# Design review: a minibinder against a bacterial cupin type-2 domain-containing protein

The surface covered by the binder combined strands bearing aromatic and aliphatic side chains with neighbouring loops rich in polar and charged groups. It belonged to a bacterial cupin type-2 domain-containing protein, and the binder was a helical minibinder of 84 residues. All structures and outcomes here were computed, and none was checked by experiment.

Target sequence: MNFEVMHFSKVEENEVVMEGVKNTFIRWLIIGPNFAMRMFRVKPGGYTPYHSHDWEHEVFILKGKVKIRCGDKEETGEKDYFAYIPPNTKHQFINIGEEEAVFLCIIPDKGVKK

Starting binder sequence: SEEERRFMRELAEVLEKVENLSDAEAERRFAALFERFAEQGESFLLRTLRDLQRRLLAVPDKGSPEARRIRIARKVLIQSIDAF

At the outset, binder helix 3 lay across the target strand residues W28 and I31, while helix 4 met the target loop carrying E12 and N14. The binder's tail ended in F84, which nestled among target V16, M18, F40, T48 and P49. Each trial made substitutions in the incumbent, the best binder design up to that point, and was judged against it.

## Trial 1: L57P and R71Y

Binding was modelled for L57P with R71Y, and the pair hurt it. In helix 3, L57 had rested against target M6 and K10, whereas proline kept no steady contact and may also have strained the helix. In helix 4, tyrosine still lay against target E12 but could not replace the arginine's salt bridge. Binder R74 formed its own bridge to E12, and Q79 gained hydrogen bonds to the backbone of target E15 and V17, but these apparently did not compensate. The starting design remained the incumbent.

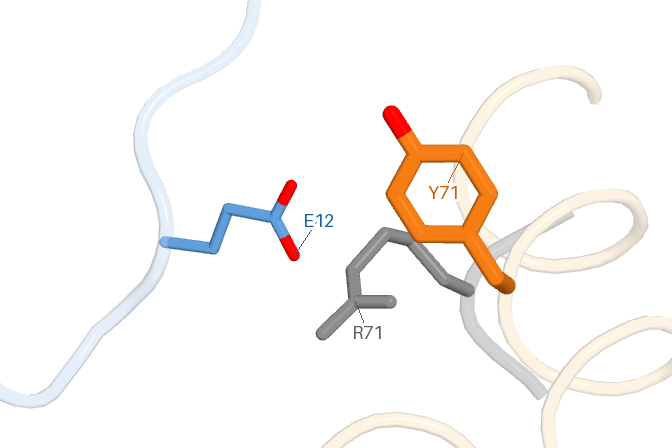
R71Y beside target E12, with the old side chain in gray, the new one in orange and the target in blue. In every panel, a dashed line is a polar contact in that particular model; only those that persist from model to model count as bonds in the text.

## Trial 2: L49Y and I81R

Carrying L49Y and I81R, the binder formed a far weaker predicted interaction than the incumbent, and both were dropped. L49 in helix 3 had packed against target W28 and I31, and I81 in the tail also touched W28. The variant could not be placed reliably, so its contacts were unknown. A bulky ring and a charged side chain may have fitted poorly on this hydrophobic patch.

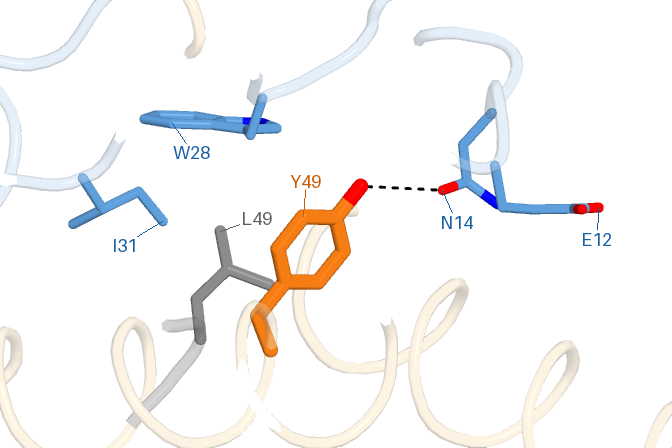
L49Y with target E12, N14, W28 and I31.

## Trial 3: L56N, R71K, I78T and F84Q

The predicted verdict on L56N, R71K, I78T and F84Q was a severe impairment. Binder L56 and R71 had flanked target E12, I78 had covered target N14 and W28, and F84 had occupied the site around target M18 and F40. No dependable binding geometry emerged. Trading hydrophobic side chains for polar ones probably removed much of the buried nonpolar surface, though no single substitution could be blamed. The incumbent stood.

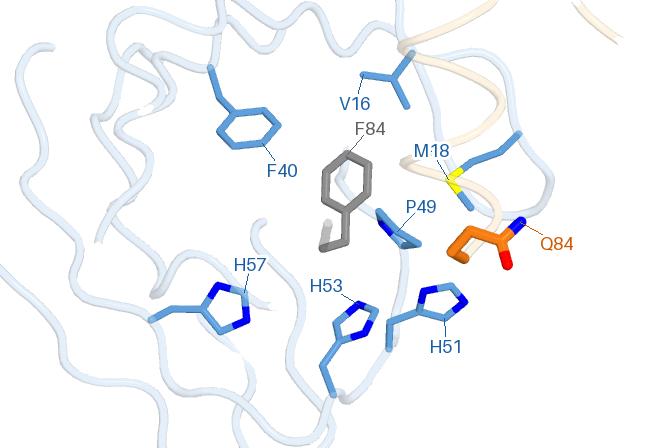
F84Q, with the variant laid onto the earlier design's pose, among target V16, M18, F40, P49, H51, H53 and H57.

## Trial 4: E42Y and R50L

When E42Y and R50L were made in helix 3, predicted binding went down. E42 had leaned on target W55, while tyrosine only grazed target W28, I107 and D109. Leucine at position 50 preserved the packing against target I31, but its side chain could not supply the arginine's hydrogen bond to that residue's backbone. Either loss might have outweighed a new contact between binder L46 and target I31. Neither substitution was kept.

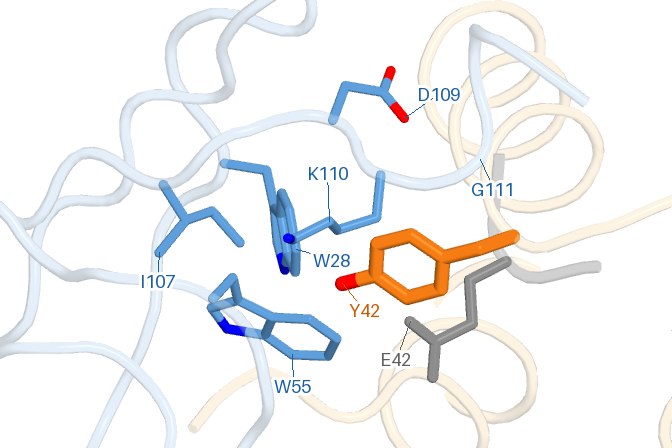
E42Y with target W28, W55, I107, D109, K110 and G111.

## Trial 5: R71E and F84L

R71E with F84L was computed to be strongly unfavorable and was discarded. Binder R71 had been salt-bridged to target E12, so glutamate would have set like charges together. Leucine kept position 84 hydrophobic but offered less surface than the ring that had met target F40 and its neighbours. Both explanations were inferences from the old contacts, since the variant's position on the target was uncertain.

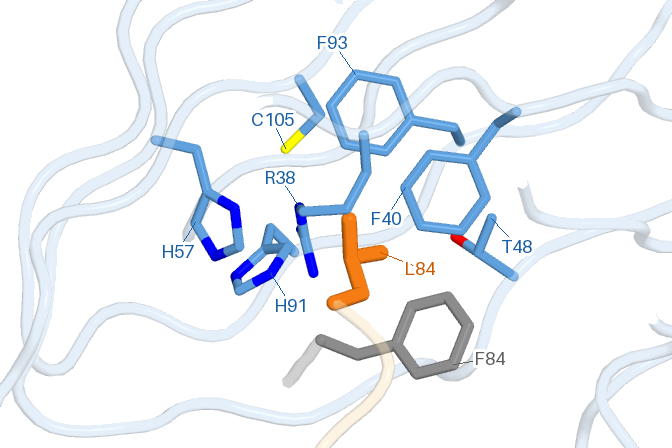
F84L with target R38, F40, T48, H57, H91, F93 and C105.

## Trial 6: Q40M, L49P, Q53M and R71E

By the model's reckoning, the variant with Q40M, L49P, Q53M and R71E was a far weaker binder than the incumbent, which was retained. Binder Q40 had only brushed target V112, but L49 had covered target W28 and I31, Q53 had hydrogen-bonded to the W28 backbone, and R71 had paired with target E12. No trustworthy complex was obtained. A proline within helix 3, the loss of an amide and a reversed charge were all plausible causes.

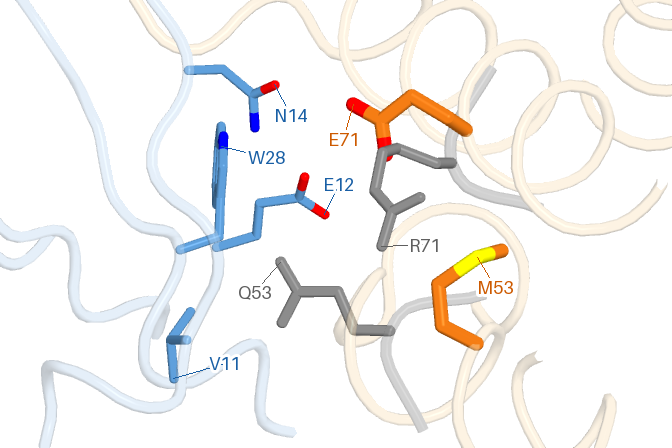
R71E and Q53M with target V11, E12, N14 and W28.

## Trial 7: G41S and D82E

Binding was computed for G41S with D82E, which together made no appreciable difference. Serine in the loop before helix 3 skimmed target V112 just as glycine had. In the tail, the longer glutamate still lay against target H53 but lost the aspartate's hydrogen bond to it, suggesting that this bond contributed little. The incumbent was unchanged.

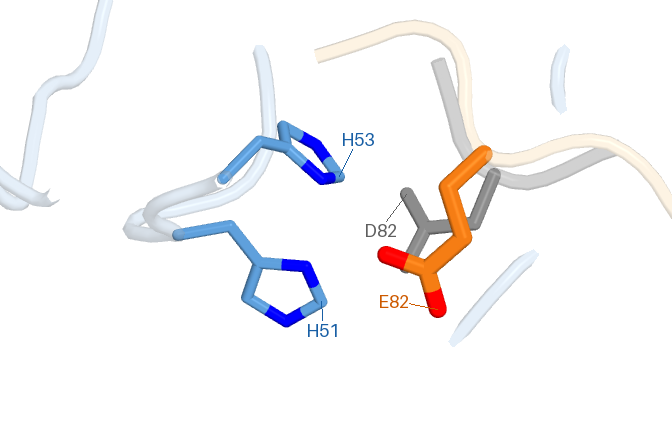
D82E beside target H51 and H53.

## Trial 8: Q40S and E42R

Carrying Q40S and E42R, the binder formed a stronger predicted interaction than the incumbent and replaced it. Serine gave up a marginal contact with target V112, and arginine packed against target W55 as glutamate had. The gains lay elsewhere: binder L46 reached target V112, R50 hydrogen-bonded to the backbone of target K113, and the F84 backbone bonded to target H57. Binder A83 slipped off target W28. A cation generally suits a tryptophan face better than an anion does, but the two substitutions were never tested apart.

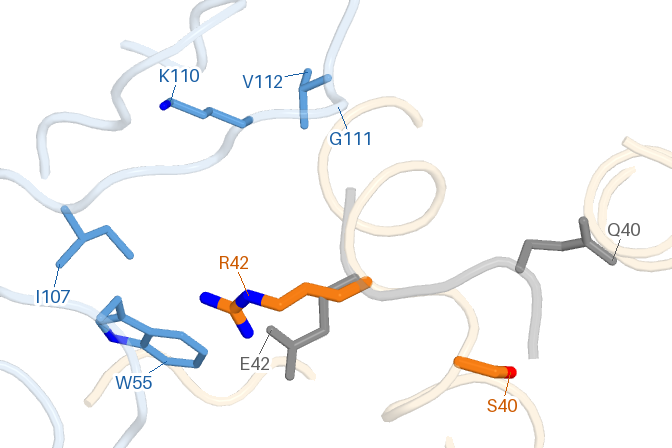
E42R and Q40S with target W55, I107, K110, G111 and V112.

## Trial 9: E27A, T48V, K62P and A83S

For E27A, T48V, K62P and A83S, the prediction was an impairment, and none was carried forward. The first three positions had no lasting target contact before or after. Serine at 83 kept the backbone hydrogen bond to target R38 but brought a hydroxyl near hydrophobic side chains. Although binder F84 gained contact with target T24, binder S43, L46 and R50 lost their holds on target G111, V112 and K113, respectively. The contacts did not reveal which substitution loosened that loop.

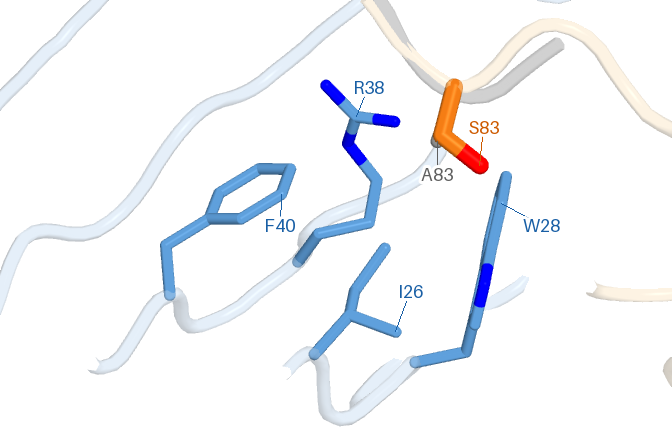
A83S with target I26, W28, R38 and F40.

## Trial 10: A24E, A38K, R47Y and A83I

When A24E, A38K, R47Y and A83I were made, predicted binding went up, and all four entered the incumbent. Positions 24 and 38 stayed off the interface. In helix 3, R47 had hydrogen-bonded to the backbone of target G111, whereas tyrosine lay along target V112 and K113. Isoleucine at 83 kept the backbone bond to target R38 and reached target V16 and F40, nonpolar surface that alanine had left uncovered.

Binder E4 also gained a salt bridge to target K113, and S43 engaged target V112 and the K110 backbone. Improved packing at position 47, position 83 or both was the likely explanation.

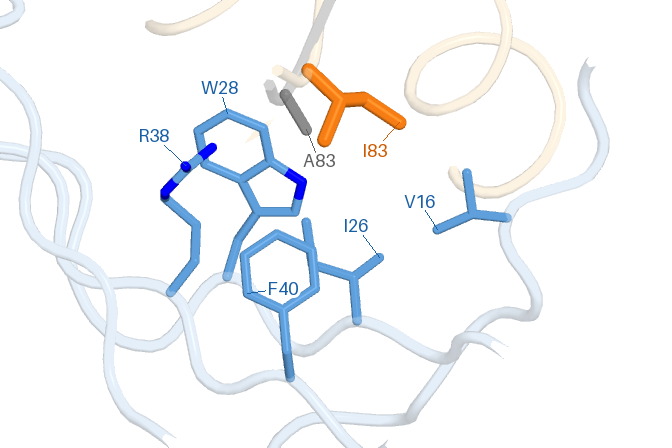
A83I with target V16, I26, W28, R38 and F40.

## Trial 11: R42K, L49I, R71I and I83V

R42K, L49I, R71I and I83V together were modelled as highly unfavorable, so the incumbent stood. The original side chains had met target W55, the W28 and I31 patch, E12, and the V16 and F40 patch, respectively. The variant found no convincing placement. Isoleucine at 71 could not form a salt bridge, and the other changes, though conservative, may have disturbed the fit at several sites at once.

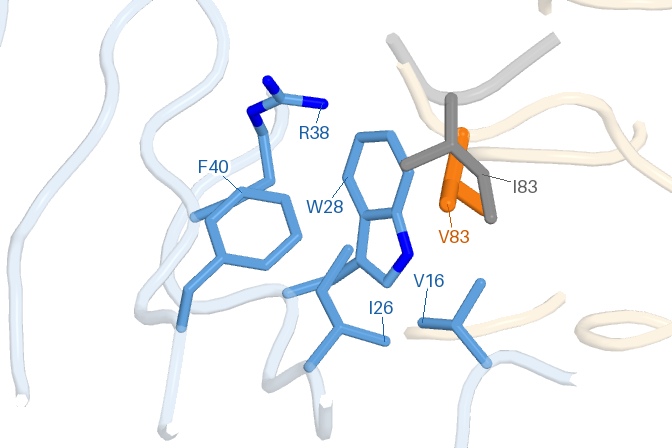
I83V with target V16, I26, W28, R38 and F40.

## Trial 12: S22D and E27A

By the model's reckoning, the S22D and E27A variant bound about as well as the incumbent, and it was not adopted. Neither position 22, in a loop, nor position 27, in helix 2, made sustained contact with the target in either form. The result was consistent with some tolerance for charge changes away from the interface.

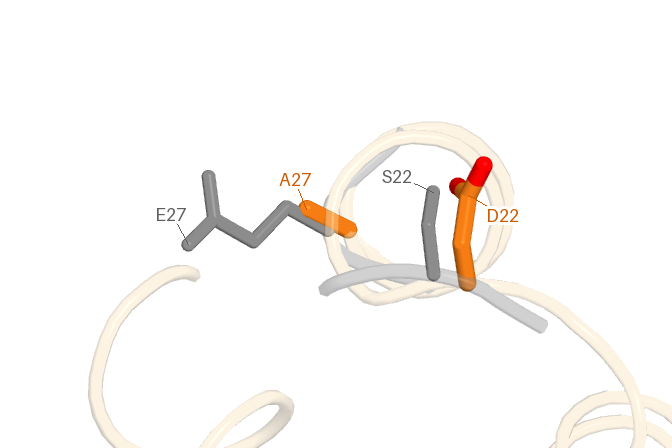
S22D and E27A, with no target residue close enough to be drawn.

## Trial 13: Q53F and R54F

Binding was predicted for Q53F with R54F, and the pair hurt it badly. In helix 3, Q53 had hydrogen-bonded to the backbone of target W28, while R54 had lightly touched target M1 and N2. The new contacts could not be read because the binding mode was unresolved. Phenylalanine could not reproduce the glutamine's bond, and adjacent rings may have crowded the interface. Both were rejected.

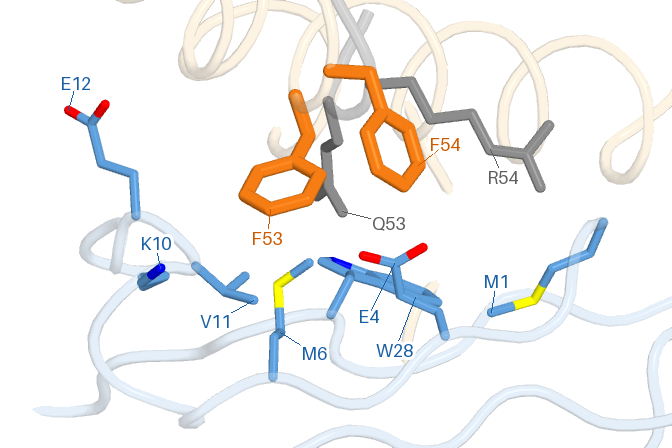
Q53F and R54F with target M1, E4, M6, K10, V11, E12 and W28.

## Trial 14: E10D and Q79N

Carrying E10D and Q79N, the binder was predicted to hold the target more strongly, and it became the incumbent. Position 10 in helix 1 had no stable target contact with either side chain. In helix 4, Q79 had hydrogen-bonded to the backbone of target E15, and the shorter asparagine bonded to the backbones of both E15 and V17. Binder I83 also reached target M18, while S43 lost its bond to target K110. The contacts pointed to a better-placed amide at 79, although a contribution from E10D could not be excluded.

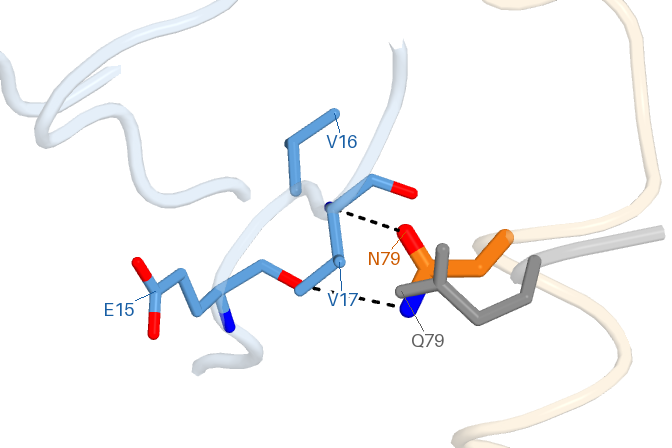
Q79N beside target E15, V16 and V17.

## Trial 15: L46R and Q53I

The computed verdict on L46R with Q53I was a large impairment, and neither was kept. In helix 3, L46 had packed against target W28 and V112. Arginine retained V112 but left W28, instead bonding to the backbone of target P108 and forming a salt bridge with target D109. Isoleucine at 53 lost the hydrogen bond to the W28 backbone and only grazed target V11, W28 and I31.

Binder R50 also let go of target M1 and K113. Binder R54 and R74 gained salt bridges to target E4 and E12, respectively, but added charge pairs seemed a poor exchange for the contacts lost around W28.

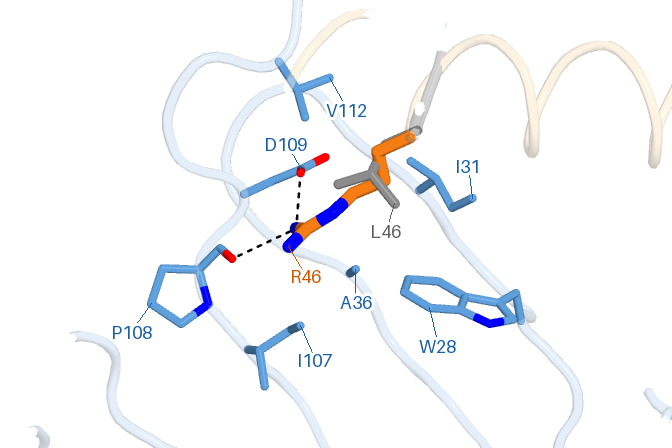
L46R with target W28, I31, A36, I107, P108, D109 and V112.

## Trial 16: Y47R, T48V, R54Q and I83S

When Y47R, T48V, R54Q and I83S were made, predicted binding fell, and the incumbent stayed. Arginine at 47 lost the tyrosine's packing against target K113, position 48 remained out of contact, and glutamine at 54 gave up a faint touch on target M1 and N2. Serine at 83 kept the backbone bond to target R38 but no longer covered target V16, M18 and F40.

Binder E4 lost its bridge to target K113, and S43 traded packing against target G111 and V112 for a hydrogen bond to target D109. The result fitted the reading of trial 10, again without separating position 47 from position 83.

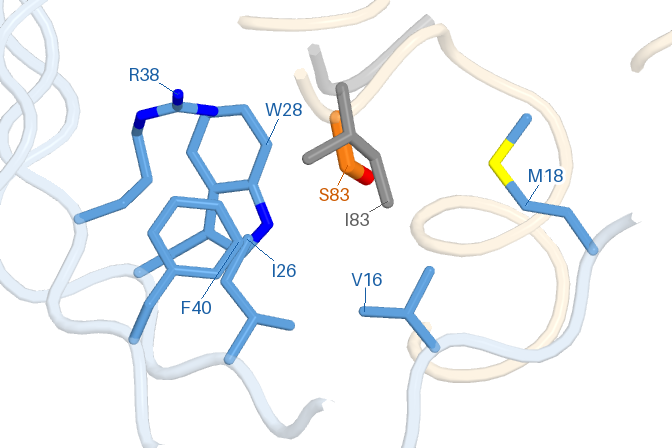
I83S with target V16, M18, I26, W28, R38 and F40.

## The resulting design

The best design came from trial 14 and carried E10D, A24E, A38K, Q40S, E42R, R47Y, Q79N and A83I. It was predicted to bind far better than the starting design, and its interface was modelled with confidence.

Final binder sequence: SEEERRFMRDLAEVLEKVENLSDEEAERRFAALFERFKESGRSFLLYTLRDLQRRLLAVPDKGSPEARRIRIARKVLINSIDIF

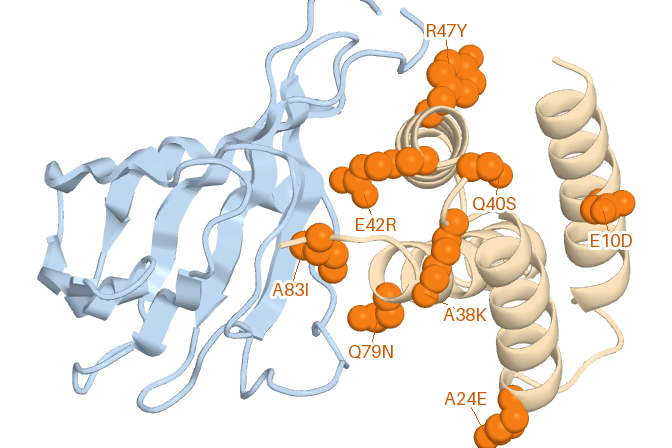
The whole final complex, with the target in pale blue, the binder in pale orange and the side chains that differ from the start as orange spheres.

## What this target wants from a binder

The predictions favored aliphatic cover for target W28 and I31, supplied by binder L46, L49, I78 and I81, with Q53 bonding to the W28 backbone. In the tail, they favored isoleucine at 83 and phenylalanine at 84 against target V16, M18 and F40, with the tail's backbone bonding to target R38 and H53.

Around that core, the preferred design paired binder R71 with target E12, L57 with target M6 and K10, N79 with the backbone of target E15 and V17, and R42 with target W55. Binder E4, S43, Y47 and R50 held the target's terminal loop, from G111 to K114, through charge, packing and hydrogen bonds.

The predictions disfavored variants with proline in helix 3, polar or charged replacements at the hydrophobic positions, smaller side chains at 83 or 84, nonpolar replacements for R50 or Q53, or any tested replacement for R71. Every trial combined substitutions, so these preferences were better supported as patterns than as rules for single residues.